Engineer: Which surface of human RNA-binding protein 12 (RBM12) does this antibody Fv cover?

Target: FCVYLKGLPFEAENKHVIDFFKKLDIVEDSIYIAYGPNGKATGEGFVEFRNEADYKAALCRHKQYMGNRFIQVHPITK

Starting binder: VH: QVQLVQSGAEVKKPGASVKVSCKASGYTFTSYFMNWVRQAPRQGLEWMGMIQPSEGETLYAQKFKDRVTMTRDTSTSTVYMELSSLRSEDTAVYYCARSGSDTDDAYFDYWGQGTLVTVSS VL: DIVMTQTPLSLSVTPGQPASISCRSSESLLHTSDETEFYWYLHKPGQPPQLLIYLGSNRASGVPDRFSGSGSGTDFTLKISRVEAEDVGVYYCMQSITLPYTFGGGTKVEIK

Backbone model:
Amino acid sequence: FCVYLKGLPFEAENKHVIDFFKKLDIVEDSIYIAYGPNGKATGEGFVEFRNEADYKAALCRHKQYMGNRFIQVHPITK
Amino acid sequence: QVQLVQSGAEVKKPGASVKVSCKASGYTFTSYFMNWVRQAPRQGLEWMGMIQPSEGETLYAQKFKDRVTMTRDTSTSTVYMELSSLRSEDTAVYYCARSGSDTDDAYFDYWGQGTLVTVSS
Amino acid sequence: DIVMTQTPLSLSVTPGQPASISCRSSESLLHTSDETEFYWYLHKPGQPPQLLIYLGSNRASGVPDRFSGSGSGTDFTLKISRVEAEDVGVYYCMQSITLPYTFGGGTKVEIK
């Protein structure tokens, strides 16, 4: 039950992802924030959910705000 | 058809508060953000903040966050904007504007008719 | 806050002639999803603002095809291929990449 995140702020950390998905049962160890070769965040990441209900709720947070920028939340496809 | 109808014009003294209403019809009220935008005389448009009506969650422009309160009543499909500690520079036409989808965007597709608030001593 | 700078401040146009309005943002408006978070609005006298262009270049429903939006990153243009009397008003650009949403200062279009 994984989602891809797009539009993460440059300063995003795992704590910001946890707060964005507050009240949902996330697998905290699964939080991944992508960095480019220059060491700067690319705006992408992913995170797992422990159950299908929280995964579906996470998809509904698509285009909600982390700080002053919105985040896109996408299902993972093979 | 989507319609946003605002409360009537108001005249206030400095230091008072004003509460403007925006009644929505013709769509699923809780699925779309409602925004407030104002225009002072001879000025441009200024975004004040927005509310998601389903849970009542708000995001305010920093300039207004200590003076503005946005609320909603889902039973009447009405959003309210209250601005406190009014100053003469708060004289403006205040608009409610719906975001264009249930996933949020600054696509303000429907606007209320505007409410003139005049702050004078 | 992102500053949106419009030029010119006003335009006086002979009917049937083209018009062009520029808007420049202080930061890029390109989202990592490749969407451009940029809009054009028209505020006609006596009416609430109306949406003309969304996400950089898309015309809103009911907007005539004489209106076109273009641009990328920080530099955007609204063109009216043939100005008509009903096009009179103040044109505003707006960004939605970062809260707070901010508008340009406006460009007043008049018929001469």

Analyst: A patch of strands bearing K6, K63 to Y65 and R69 to Q72, plus loop residues G7, K22, K23, G67 and N68. All structures and outcomes here are computed rather than measured. Numbering runs sequentially along each chain, and binder residues are marked heavy or light.

Engineer: If the binder carried heavy M50K + heavy T103E + heavy D105E + light H31W, would binding get stronger?

Analyst: The starting pose is too uncertain to assign contacts. Binding is predicted to weaken, and this variant's equally uncertain pose offers no explanation.

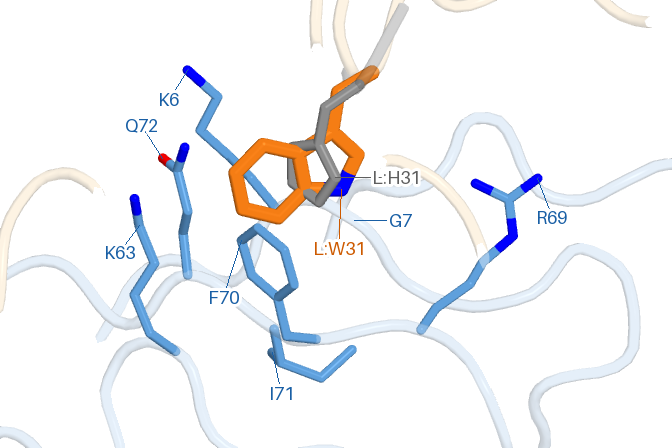
Light H31W, old side chain gray and new orange, with target K6, F70 and Q72 in blue. These views use one predicted model apiece and draw its polar contacts as dashes; the discussion ignores those that don't recur across predictions.

Engineer: Would heavy L59Y + light S96Y + light T98N be a step backward?

Analyst: No, the prediction is more like standing still. No reliable pose emerges, and the start remains the incumbent.

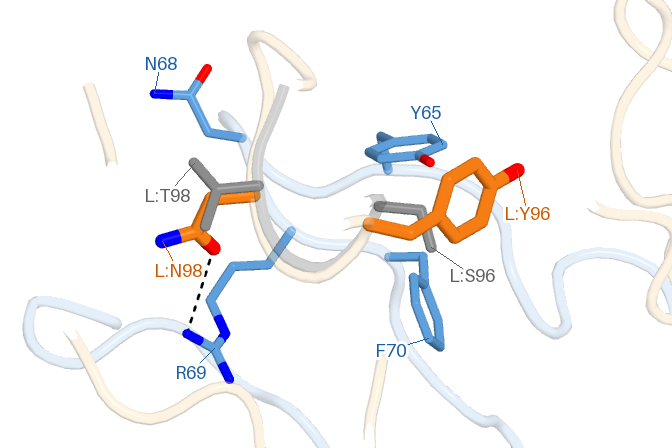
Light S96Y and light T98N with target Y65, N68, R69 and F70.

Engineer: Is the heavy M50L + light H31F + light E35Q variant a stronger binder?

Analyst: No, it's predicted to be weaker, again without trustworthy contacts to show why.

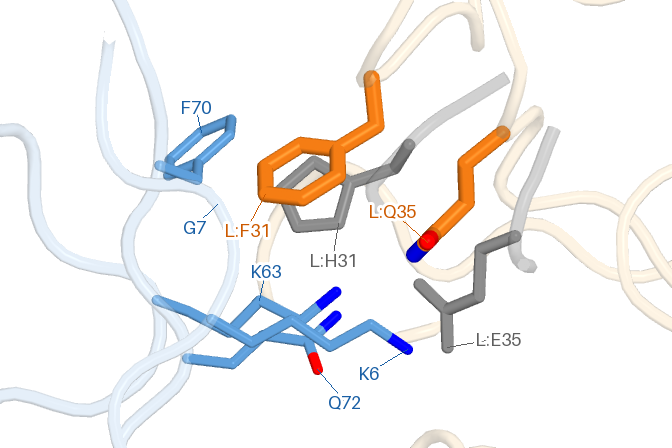
Light H31F and light E35Q with target K6, K63, F70 and Q72.

Engineer: With heavy D104G + heavy A106Y + light H31Y + light S33D, would binding get stronger?

Analyst: Yes, it's expected to, and this becomes the incumbent, now with a defined pose. Heavy Y106 packs against target Y65 and F70 and hydrogen-bonds to the backbone of target K63, a residue heavy G104 only grazes. Light Y31 lies against target G7, F70 and Q72 and hydrogen-bonds to the F70 backbone. Light D33 forms a salt bridge with target K6.

Tyrosine plausibly suits these strands because its ring covers side chains while its hydroxyl can reach exposed backbone. No single edit can take the credit, though.

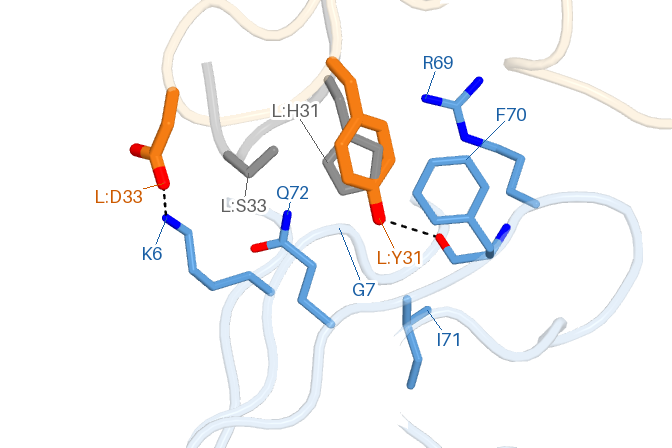
Light H31Y and light S33D with target K6, G7, F70 and Q72.

Engineer: Heavy M50 rests on target Y65, and light Y31 on target F70. Would heavy M50V + light Y31L be a step backward?

Analyst: Yes, predicted binding worsens sharply, and the pose becomes uncertain. Valine has less reach than methionine, and leucine lacks tyrosine's ring and hydroxyl, so either could contribute.

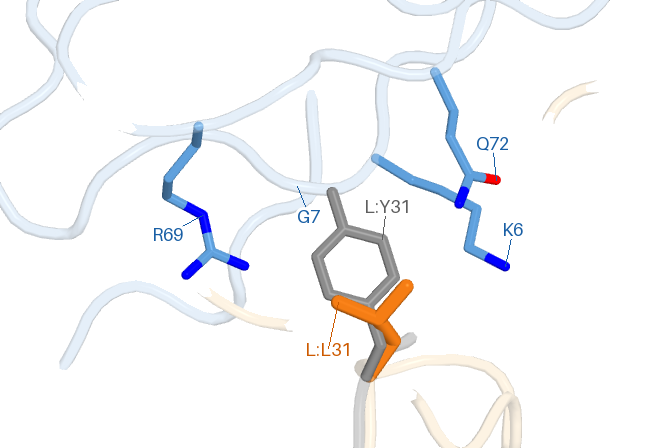
Light Y31L, the old binder overlaid on the new pose, with target K6, G7, R69 and Q72.

Engineer: Heavy G104D + heavy Y106A + light Y31W replaces the glycine beside target K63 and both tyrosines on target F70. Is that a stronger binder?

Analyst: No, it's modelled as far weaker, with no dependable pose. Tryptophan keeps a ring, but the loss of both tyrosines' backbone hydrogen bonds may matter.

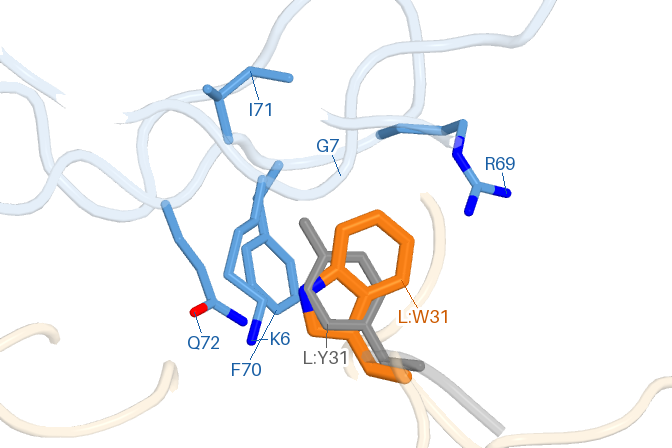
Light Y31W with target G7, F70 and Q72.

Engineer: Light S96 only brushes target Y65 and F70. Would heavy G104D + heavy Y106A + light Y31H + light S96T strengthen binding?

Analyst: No, computed binding weakens greatly, and the pose is unresolved. The same tyrosines are gone, which probably obscures whatever the threonine does.

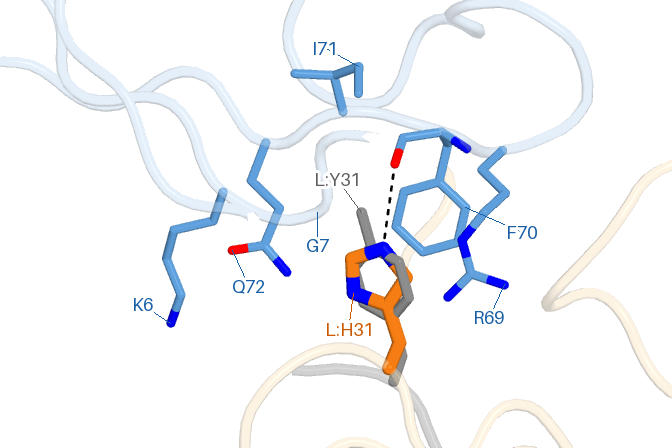
Light Y31H with target G7, F70 and Q72.

Engineer: Light I97 skims target N68 and R69. Would heavy G104D + heavy Y106A + light Y31H + light I97T be a step backward?

Analyst: Yes, a large one in the prediction, again without a reliable pose. These three variants all carry heavy G104D + heavy Y106A and replace light Y31, which implicates that group without separating its members.

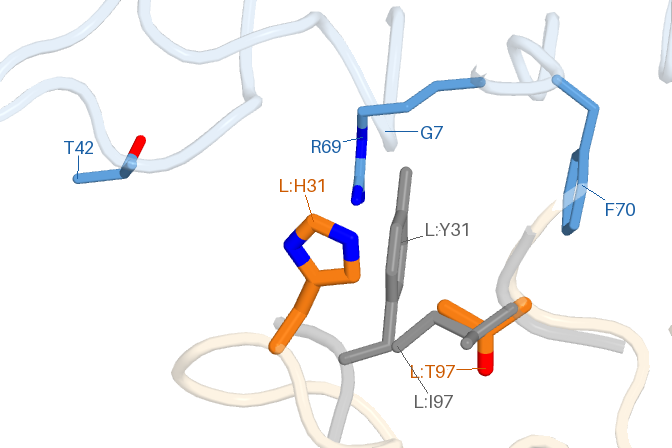
Light Y31H and light I97T, the old binder overlaid on the new pose, with target G7, T42, R69 and F70.

Engineer: Is light T32L + light T98Q a stronger binder? Light T32 touches target K6 and hydrogen-bonds to Q72, while light T98 touches target N68 and hydrogen-bonds to R69.

Analyst: Yes, it's predicted to be far stronger and becomes the incumbent. Light L32 gives up the hydrogen bond but packs against target K6, G7 and Q72. Light Q98 keeps the threonine's contacts and adds packing on target R69. Elsewhere, heavy E57 gains a salt bridge to target K22, and light Y31 leaves target G7. The longer side chains may fill the interface better, though neither edit is tested alone.

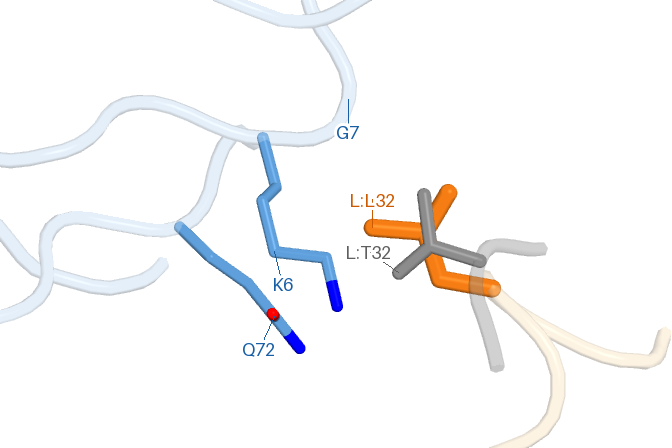
Light T32L with target K6, G7 and Q72.

Engineer: Light E37 lies against target F70. If the binder carried light E37F, would binding get stronger?

Analyst: No, it's expected to weaken. The ring still meets target F70, but heavy E57 loses its salt bridge, and heavy S101 and G104 lose backbone hydrogen bonds to target Q64 and K63. A wholly nonpolar side chain may be a poor neighbour for that lysine.

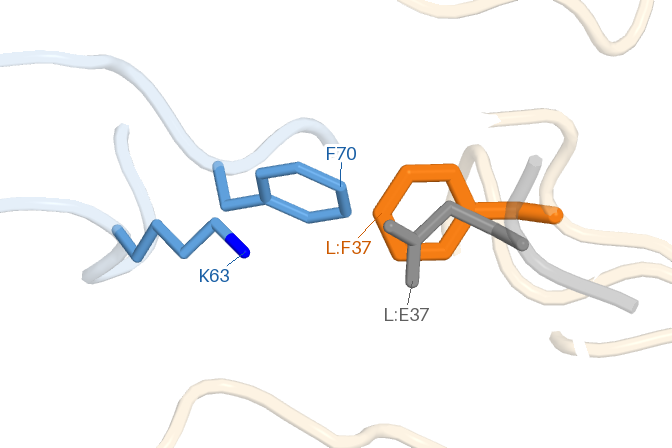
Light E37F with target K63 and F70.

Engineer: Would light E37Y, at the same contact with target F70, be a step backward?

Analyst: No, it's a slight predicted step forward, and the new incumbent. Light Y37 packs against target F70 and K63 and hydrogen-bonds to that lysine. Since phenylalanine lacks only the hydroxyl, that group likely makes the difference. Losses may limit the gain: light E35 gives up a salt bridge to target K63, and light L32 slips off target G7 and Q72.

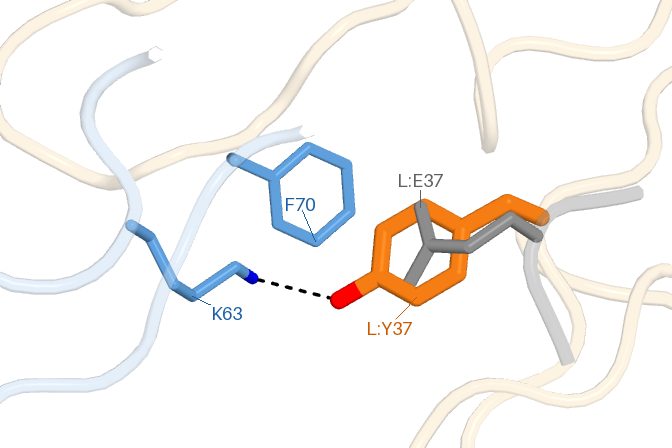
Light E37Y with target K63 and F70.

Engineer: Light L32 now rests only on target K6. Is the light L32Y variant a stronger binder?

Analyst: No, it's computed to be weaker. The tyrosine contacts target K6, G7 and G43, with a backbone hydrogen bond to K6, and some other contacts form. However, heavy E55 and E57 lose their salt bridges to target K23 and K22, and heavy S101 loses its bond to target Q64. The bulkier ring may shift the binder at the heavy chain's expense.

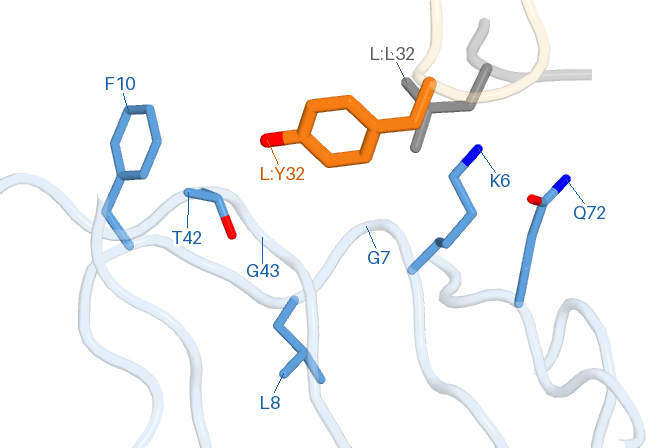
Light L32Y with target K6, G7, G43 and Q72.

Engineer: Would heavy M50I + heavy E57Y + light I97D + light L99S strengthen binding? Heavy M50 touches target Y65, heavy E57 pairs with target K22, and light I97 grazes target N68 to F70. Light L99 packs against target Y65 and N68, bonding backbone to backbone with the latter.

Analyst: No, predicted binding falls steeply, and the pose becomes unreliable. Removing a charge partner while disturbing the packing around target Y65 could explain it, but the edits can't be separated.

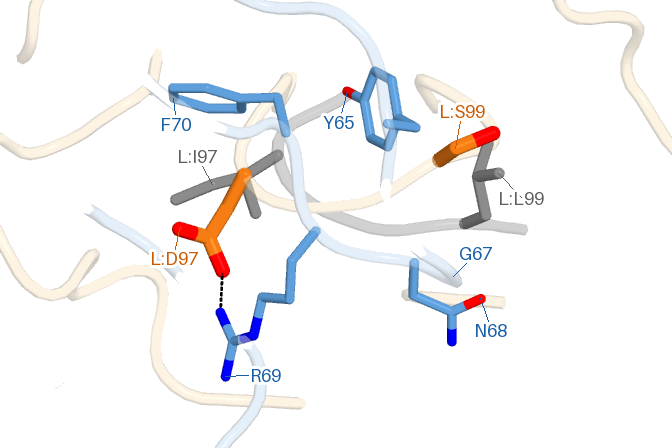
Light L99S and light I97D with target Y65, N68, R69 and F70.

Engineer: Heavy Y106 meets target Y65, F70 and the K63 backbone, and light Y101 hydrogen-bonds to target Y65. Would heavy Y106I + light Y101I be a step backward?

Analyst: Yes, modelled binding worsens. Heavy I106 keeps only the packing on target Y65, which light I101 scarcely reaches. Heavy S101 and G104 lose their backbone bonds, and light Y37 its packing on target K63. New heavy-chain contacts with target K22, K23 and Q64 apparently cannot make up for the missing rings and hydroxyls.

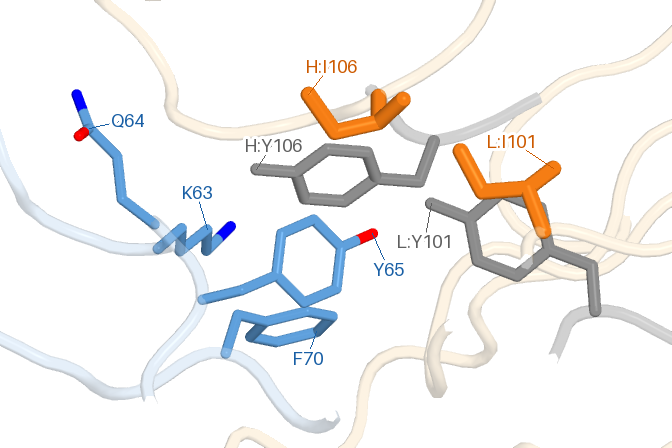
Heavy Y106I and light Y101I with target K63, Q64, Y65 and F70.

Engineer: Which design comes out best overall?

Analyst: The one carrying heavy D104G + heavy A106Y + light H31Y + light T32L + light S33D + light E37Y + light T98Q. It's predicted to bind far better than the start, with moderate confidence in its interface.

Its sequence: VH: QVQLVQSGAEVKKPGASVKVSCKASGYTFTSYFMNWVRQAPRQGLEWMGMIQPSEGETLYAQKFKDRVTMTRDTSTSTVYMELSSLRSEDTAVYYCARSGSDTGDYYFDYWGQGTLVTVSS VL: DIVMTQTPLSLSVTPGQPASISCRSSESLLYLDDETYFYWYLHKPGQPPQLLIYLGSNRASGVPDRFSGSGSGTDFTLKISRVEAEDVGVYYCMQSIQLPYTFGGGTKVEIK

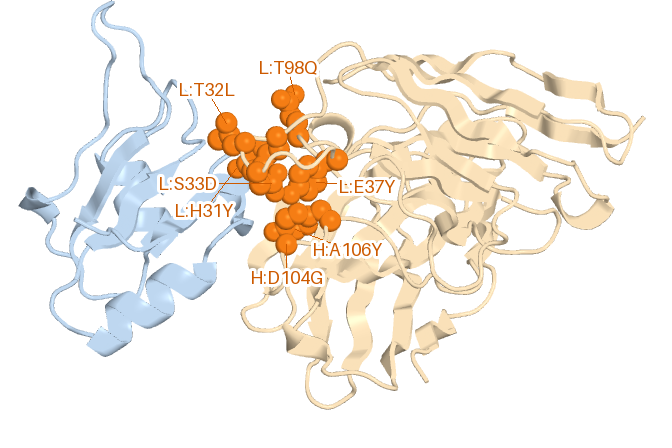
The final complex, target pale blue and binder pale orange, with side chains that differ from the start as orange spheres.

Engineer: So what does this target want from a binder?

Analyst: The predictions favor tyrosines that both pack and hydrogen-bond around target K63, Y65 and F70, at heavy 106, light 31 and light 37. Light Y101 adds a hydrogen bond to target Y65, which hydrophobic heavy M50, heavy L59 and light L99 surround. The favored design also has glycine at heavy 104, leucine at light 32 against target K6, and a long polar glutamine at light 98 against target N68 and R69.

Acids meet the target's positive charges: heavy E55 and E57 pair with target K23 and K22, light E27 with target R69, and light D33, in the final pose, with target K63.

The predictions argue against replacing those tyrosines or trimming the packing around target Y65, though that evidence comes from combined edits. Single edits disfavor phenylalanine at light 37 and tyrosine at light 32, both of which pack locally while heavy-chain contacts are lost.